Target sequence, an EthD domain-containing protein from Pseudonocardia: MITRFGLAPRLPGLSIPAFQHHWREIHGPIIGVLPGIRRYWQNHAIPEALPWPGFDACSEFDAEDMAAFDAMFSTEHYLTEGQADERRFVDRSRGGAVFARRIGEAVPLLDGHVRMLSFLRGDPSVLAEALAQPERGGAAAAREAFARIPEVPGVFDAVEVLWFADPAAALAHLSSEAGERDRRELAGLVFGTERVLARVHVVV

Starting binder sequence, a nanobody (VHH): QVQLVESGGGLVQPRGSLRLSCAASGFTIKYIAMSWYRQAPGKEREMVSTISGDGSTINYSDSVKGRFTISRDNAKNTVYLHMNSLKPEDTAVYYCNAIGEFFDPWGQGTQVTVSS

Backbone model:
Amino acid sequence: MITRFGLAPRLPGLSIPAFQHHWREIHGPIIGVLPGIRRYWQNHAIPEALPWPGFDACSEFDAEDMAAFDAMFSTEHYLTEGQADERRFVDRSRGGAVFARRIGEAVPLLDGHVRMLSFLRGDPSVLAEALAQPERGGAAAAREAFARIPEVPGVFDAVEVLWFADPAAALAHLSSEAGERDRRELAGLVFGTERVLARVHVVV
Amino acid sequence: QVQLVESGGGLVQPRGSLRLSCAASGFTIKYIAMSWYRQAPGKEREMVSTISGDGSTINYSDSVKGRFTISRDNAKNTVYLHMNSLKPEDTAVYYCNAIGEFFDPWGQGTQVTVSS
């Protein structure tokens, strides 16, 4: 099982509500019929909750392996309808991806919860070991971690996801002693971090 | 840091042949579908050919089918377009591109000119 995070800023001049509506209601159904999808979640950023991380789209796919992703995005449907629709709401020239392996167990959708996704730059093997530590996440309802596949370059090298009951709990964690400890444990191992606080829309 | 560089274009006579190369740096093309596009003067960019990451699925536009062949060498991180039986209407700037959701790296293009 491989997880792909797809990241892109919205088109200039497109409002956040219009971007999120198009992504959810139009783009999601176009992509959701592609072969090999085991999971397709859209992480919809909560406006103004955190500083803009450089992207507005944050897609999350599971597929069996890299060959499954390759087949998925080589379909005529993706090459015509999928790509054409992406040009209507995202700036693909400033986009990127991360192909990663999950560290630990999958977390099912926690209905009503929000996710804080932290995208990390560093050595993916070193980050994988650091994110495997069990004491991370403080009072988060659940925690996930991912490390980039070393042989597949990407725009980030690891992803840590914390689930919270609501945005206030997520922001409280970020300013807490537990949140500071989490960041301190990564000090010297990361040379860049971007965060998004998001609600999940399930497509597949 | 992600870069695609096309090469191998030039001036060629009708019914001639050329081989274009697309070298990738900053990412591996292994497991990633790659494509060639072209843009003639005054026209929109059009798809020419695609090749899956393992090379098992290949597509061509009707205008080039039977004349052009796409291939890849993952060890060299390079994709090729072998163009045979060239026609004046094949005159264009040729671009390679990596295929993926929200991922659109393009090269600078290489000029192919077919003239008598």
């Amino acid at each position: 099982m491989i997880t792909r995070f797809g990241l892109a800023p919205r088109l200039p001049g497109l409002s956040i509500p219009a971007f999120q509506h198009h992504w959810r209601e139009i783009h999601g159904p176009i992509i959701g019929v592609l072969p090999g999808i085991r999971r397709y979640w859209q992480n919809h950023a909560i406006p103004e909750a955190l500083p803009w991380p450089g992207f507005d789209a944050c897609s999350e796919f599971d597929a069996e392996d890299m060959a499954a992703f390759d087949a998925m995005f080589s379909t005529e449907h993706y090459l015509t309808e999928g790509q054409a629709d992406e040009r209507r709401f995202v700036d693909r020239s400033r986009g990127g991806a991360v192909f990663a392996r999950r560290i630990g167990e999958a977390v099912p959708l926690l209905d009503g919860h929000v996710r804080m996704l932290s995208f990390l730059r560093g050595d993916p093997s070193v980050l994988a070991e650091a994110l495997a530590q069990p004491e991370r996440g403080g009072a988060a309802a659940a925690r996930e971690a991912f490390a980039r596949i070393p042989e597949v370059p990407g725009v980030f090298d690891a992803v840590e996801v914390l689930w919270f009951a609501d945005p206030a709990a997520a922001l409280a964690h970020l300013s807490s002693e537990a949140g500071e400890r989490d960041r301190r444990e990564l000090a010297g191992l990361v040379f860049g971090t971007e965060r998004v606080l998001a609600r999940v829309h399930v497509v597949v | 840091q992600v870069q695609l560089v096309e090469s191998g274009g030039g001036l060629v006579q009708p019914r001639g042949s050329l081989r274009l190369s697309c070298a990738a740096s900053g990412f591996t093309i292994k497991y990633i579908a790659m494509s060639w596009y072209r843009q003639a003067p005054g026209k929109e960019r059009e798809m020419v050919s695609t090749i899956s990451g393992d090379g098992s699925t290949i597509n061509y536009s009707d205008s080039v089918k039977g004349r052009f062949t796409i291939s890849r060498d993952n060890a060299k991180n390079t994709v090729y377009l072998h163009m045979n039986s060239l026609k004046p209407e094949d005159t264009a700037v040729y671009y390679c591109n990596a295929i993926g959701e929200f991922f659109d790296p393009w090269g600078q293009g290489t000029q192919v000119t077919v003239s008598s």

The site on the target combined strand residues such as Arg4, Gly6 and Ala8, a helical stretch including Asp70, Phe73, Tyr78 and Arg87, and loops carrying Arg92, Val152 and Pro153. In the starting binder, CDR3 supplied Glu101 for a salt bridge with target Arg4, and Phe102, which lay among largely nonpolar target residues. CDR2 hydrogen-bonded to target Asp70, and CDR1 rested against target Met66, Val152 and Pro153.

All structures and rankings here were computational predictions, and none was measured at the bench. Residues are numbered sequentially along each chain, not by an antibody scheme. Each design was made from the best one so far, called the parent.

## Design 1: Asp104→Glu

The CDR3 mutation Asp104→Glu ranked far better than the starting binder and became the parent. Aspartate had formed a salt bridge with target Arg92. Glutamate kept it, added another with target Arg87 and made a backbone-to-backbone hydrogen bond with Arg92. The extra methylene probably let the carboxylate reach both arginines, outweighing the loss of binder Ile99's packing on target Tyr78 and binder Phe102's hydrogen bond to target Gly96.

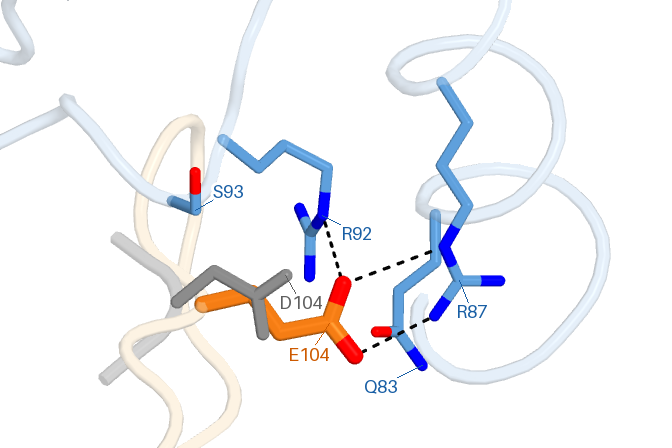
Asp104→Glu, with the old side chain in gray, the new one in orange, and target Gln83, Arg87, Arg92 and Ser93 in blue. Only one of the repeated predictions is pictured each time, with dashes for its possible hydrogen bonds; a bond that most other predictions lack is treated as absent in the text.

## Design 2: Asp54→Gly

Asp54→Gly in CDR2 left the ranking about the same and was not kept. The aspartate had sat close to the like charge of target Asp70. Glycine removed that pairing and preserved the backbone hydrogen bond to Asp70, which suggested that the repulsion had cost little.

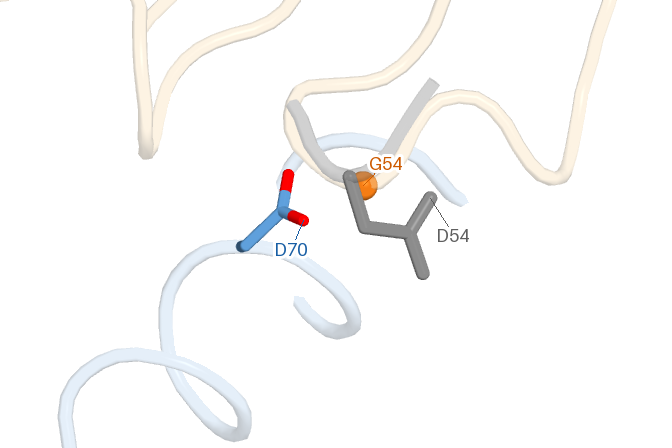
Asp54→Gly beside target Asp70.

## Design 3: Tyr31→Ser

With Tyr31→Ser in CDR1, the design ranked far worse, and the parent stood. The tyrosine had lain against target Met66 and Val152, whereas serine reached only Met66. Binder Asp54 also lost its backbone hydrogen bond to target Asp70, although binder Ile99 regained target Tyr78. A small polar side chain apparently could not replace a ring spanning two hydrophobic residues.

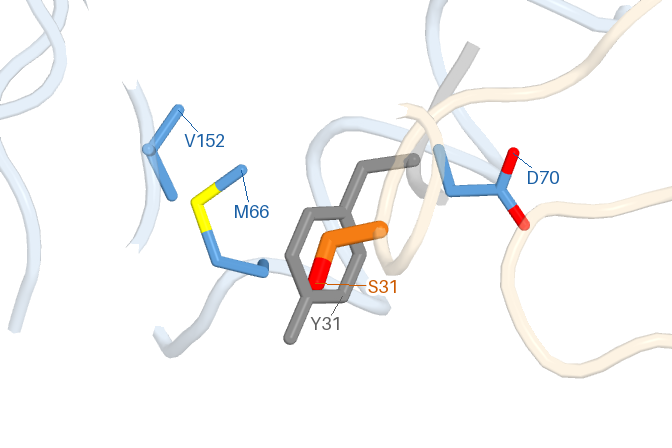
Tyr31→Ser with target Met66, Asp70 and Val152.

## Design 4: Thr28→Pro/Phe103→Trp

Thr28→Pro/Phe103→Trp ranked better, and both mutations were carried forward. In CDR1, threonine had packed against target Pro153, while proline only grazed that residue and target Glu151. In CDR3, tryptophan lay on target Gly96 as phenylalanine had. Elsewhere, binder Phe27 gained contact with target Pro153 and binder Ile99 with target Tyr78, and binder Glu101 no longer sat near the like charge of target Glu86. These indirect shifts may have helped, but neither mutation could be credited alone.

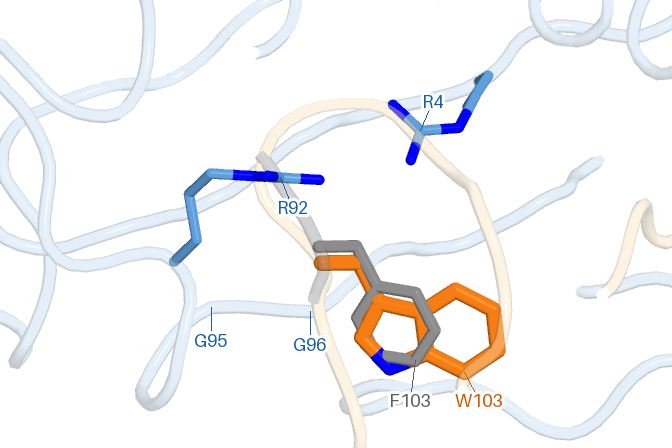
Phe103→Trp with target Arg4, Arg92, Gly95 and Gly96.

## Design 5: Ala33→Lys

Ala33→Lys in CDR1 ranked far worse and was dropped. Alanine had only brushed target Asp70 and Ser74. Lysine lay against target Ser74 and Leu79 but formed no salt bridge with Asp70. Binder Pro28 gained contact with target Val152, and binder Glu101 again came near target Glu86. The added packing may have been outweighed by the cost of fitting a long, charged side chain against the helix without a partner.

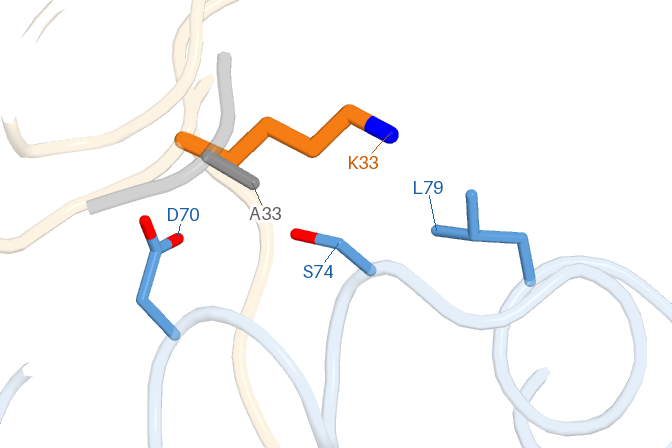
Ala33→Lys with target Asp70, Ser74 and Leu79.

## Design 6: Phe27→Tyr/Phe102→Asn

The pair Phe27→Tyr/Phe102→Asn ranked about level with the parent, which was retained. In CDR1, tyrosine kept the contact with target Pro153 and added Val152. In CDR3, asparagine still touched target Gly6 and Ala8, kept the backbone hydrogen bond to Glu86 and gained a bond to the Gly6 backbone. It gave up the ring's packing against target Leu7, Trp23, Ala57, Glu86 and Val90, along with the backbone bond to Gly96. The new contacts may have offset these losses, but the two mutations were not tested separately.

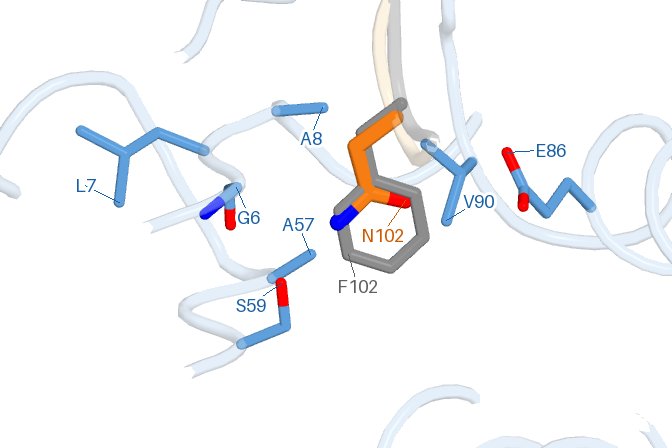
Phe102→Asn among target Gly6, Leu7, Ala8, Ala57, Ser59, Glu86 and Val90.

## Design 7: Asp54→Ser/Glu104→Asp

The ranking hardly moved with Asp54→Ser/Glu104→Asp, and neither mutation was kept. Serine replaced the like-charge pairing with target Asp70 by a backbone hydrogen bond. Aspartate at 104 held on to target Arg92, including the backbone-to-backbone bond, but lost the salt bridge to Arg87. Design 1 would have suggested a drop. Perhaps serine compensated, or the retained backbone bond, absent from the starting binder, made the shorter acid adequate here.

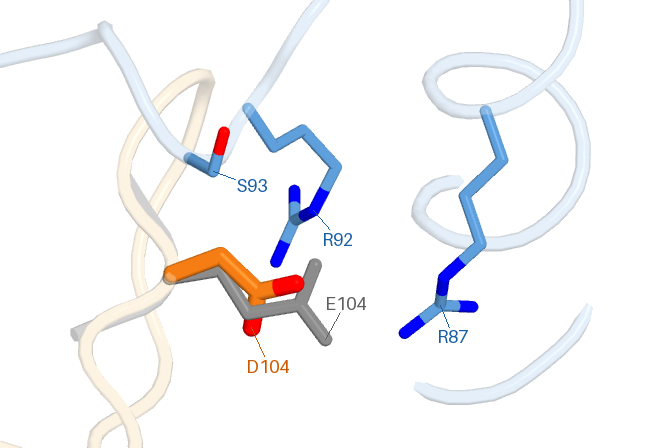
Glu104→Asp with target Arg87, Arg92 and Ser93.

## Design 8: Phe102→Tyr

Phe102→Tyr ranked far worse than the parent and was discarded. The ring kept most of its contacts, but now hydrogen-bonded to target Trp23 instead of packing against it, and binder Glu101 came close to target Glu86. The contacts did not readily explain so large a fall. Since the smaller asparagine had been tolerated in design 6, crowding by the added hydroxyl seemed likelier than a simple intolerance of polarity.

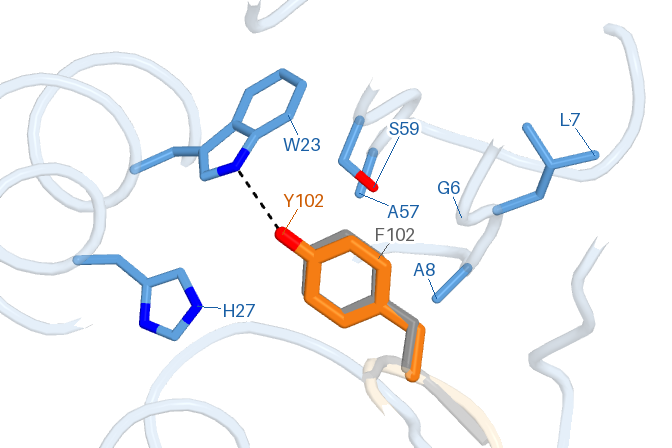
Phe102→Tyr among target Gly6, Leu7, Ala8, Trp23, His27, Ala57 and Ser59.

## Design 9: Gly26→Ala/Ser52→Thr

The design carrying Gly26→Ala/Ser52→Thr ranked far worse, so the parent stayed. In CDR1, glycine's faint contact with target Pro153 disappeared. In CDR2, serine had skimmed target Asp70 and Ser74, whereas threonine pressed against Asp70. Binder Ile99 also lost its contact with target Tyr78. Reduced backbone freedom at 26 or a branched side chain at 52 could have disturbed the loops, but the two effects could not be separated.

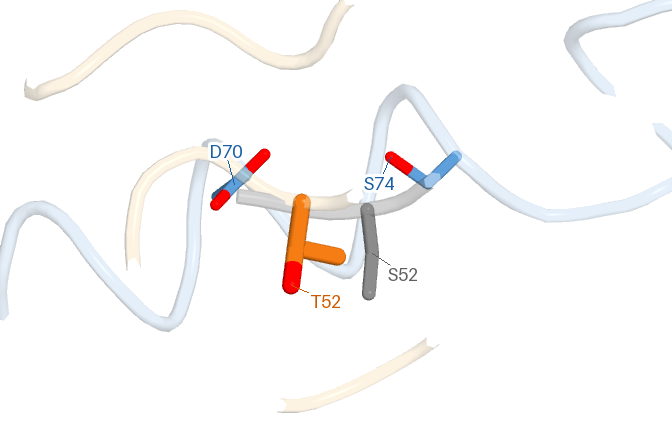
Ser52→Thr beside target Asp70 and Ser74.

## Design 10: Ala33→Pro

Ala33→Pro ranked better and gave the new parent. Where alanine had made only glancing contact, proline sat against target Asp70, Phe73 and Ser74. Its compact, uncharged ring probably filled the space beside the helix and may have stiffened CDR1. Lysine had also added contacts here, so the size and charge of the side chain seemed to matter more than contact alone.

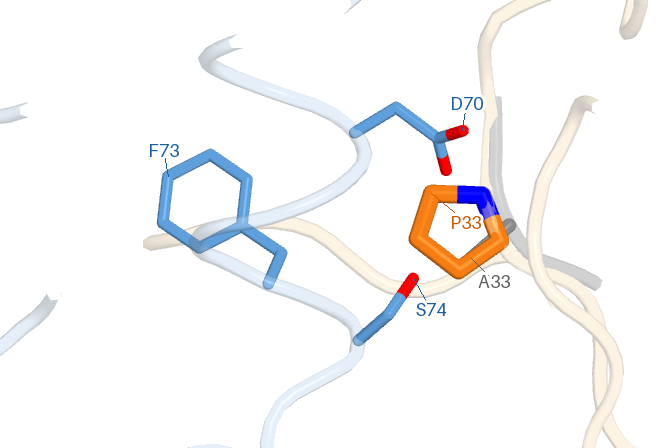
Ala33→Pro with target Asp70, Phe73 and Ser74.

## Design 11: Asp54→Gln

Asp54→Gln made no appreciable difference to the ranking and was set aside. Glutamine removed the negative charge near target Asp70 and made a backbone hydrogen bond to it. Binder Pro28 and Trp103 also picked up packing against target Pro153 and Gly96, respectively. As with glycine, relieving the apparent repulsion brought no gain.

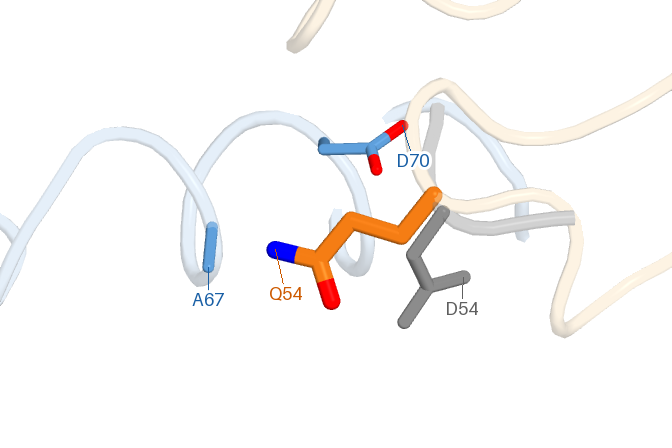
Asp54→Gln near target Ala67 and Asp70.

## Design 12: Ile32→Tyr

With Ile32→Tyr in CDR1, the design ranked better and replaced the parent. Isoleucine had scarcely reached target Asp70, while tyrosine packed against Phe99 on a target strand. Its binder neighbors gained contacts too, Pro28 with target Pro153 and Tyr31 with target Glu151 and Val152. The benefit plausibly came from pairing two aromatic rings and seating CDR1 more closely against the target loop.

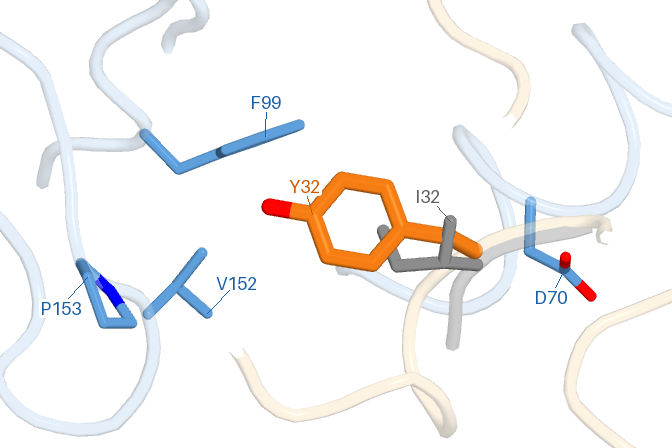
Ile32→Tyr with target Asp70, Phe99, Val152 and Pro153.

## Design 13: Glu104→Ile

Glu104→Ile ranked far worse, and glutamate was retained. Isoleucine made no stable contact with the target, forfeiting the salt bridges to Arg87 and Arg92 and the backbone bond to Arg92. Packing shifted elsewhere, with some gains, but binder Tyr32 lost target Phe99 and binder Pro33 lost target Ser74. Together with designs 1 and 7, this suggested that negative charge at 104 mattered more consistently than side-chain length.

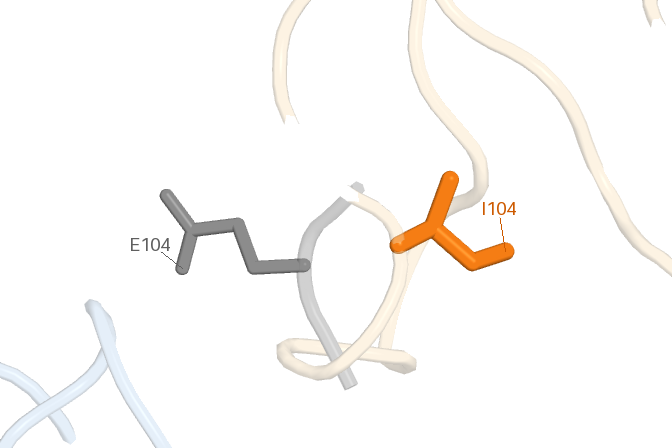
Glu104→Ile, with the old binder laid onto the new pose and no target residue close enough to draw.

## Design 14: Gly53→Glu

The CDR2 mutation Gly53→Glu ranked far worse and was not carried forward. Glutamate preserved glycine's backbone hydrogen bond to target Asp70, but set a negatively charged side chain against that acid. Among other shifts, binder Tyr37 gained a hydrogen bond to target Gln83, while binder Gly100 lost its bond to target Arg92 and binder Pro33 its contact with target Ser74. Repulsion, bulk or the loss of glycine's flexibility could each have contributed.

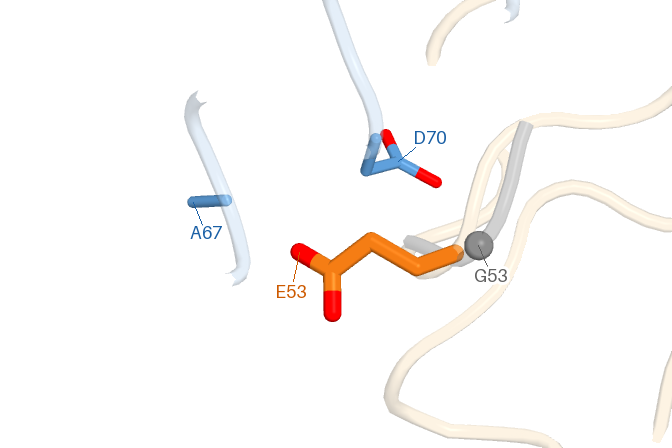
Gly53→Glu near target Ala67 and Asp70.

## Design 15: Asp54→Ser

On its own, Asp54→Ser ranked about the same as the parent, which stayed in place. Serine again exchanged the like-charge pairing with target Asp70 for a backbone hydrogen bond, and binder Met47 gained contact with target Leu79. The result matched those for glycine and glutamine, and made compensation by serine a less likely explanation for design 7, although the parents differed.

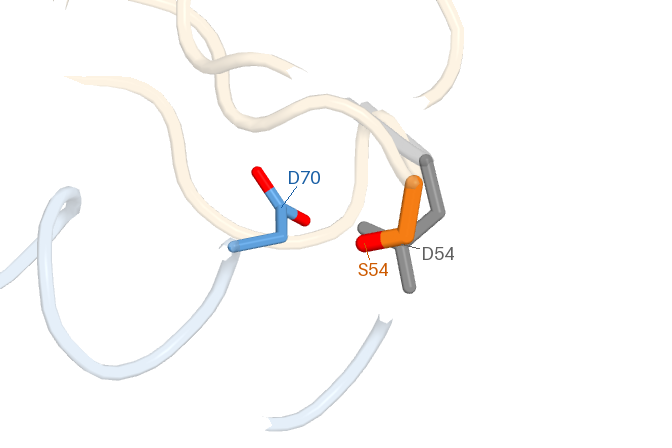
Asp54→Ser beside target Asp70.

## The final design and what the predictions favored

Design 12 was the best overall. It carried Thr28→Pro/Ile32→Tyr/Ala33→Pro/Phe103→Trp/Asp104→Glu, ranked far better than the start and had a confidently predicted interface.

Final binder sequence: QVQLVESGGGLVQPRGSLRLSCAASGFPIKYYPMSWYRQAPGKEREMVSTISGDGSTINYSDSVKGRFTISRDNAKNTVYLHMNSLKPEDTAVYYCNAIGEFWEPWGQGTQVTVSS

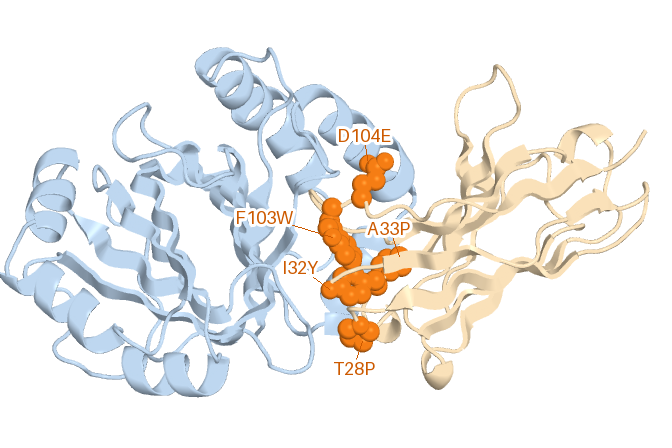
The whole final complex, with the target in pale blue, the binder in pale orange and the side chains that differ from the start as orange spheres.

In CDR3, the predictions favored acids facing the target's arginines: Glu101, which was never varied, at Arg4, and Glu104 at Arg87 and Arg92, though aspartate sufficed at 104 in one design. Between them, binder Phe102 filled the pocket around target Gly6, Ala8 and Val90, with asparagine tolerated there alongside a second mutation.

In CDR1, they favored aromatic side chains at 31, against target Met66 and Val152, and at 32, against target Phe99, followed by a compact proline at 33 on the helix. Binder Pro28 and Trp103 were supported only as a pair. In CDR2, glycine suited position 53 beside target Asp70, while position 54 accepted every residue tried.

The changes to avoid in the binder were serine at 31, lysine at 33, glutamate at 53, tyrosine at 102, a hydrophobic replacement such as isoleucine for the acid at 104, and the combination Gly26→Ala/Ser52→Thr.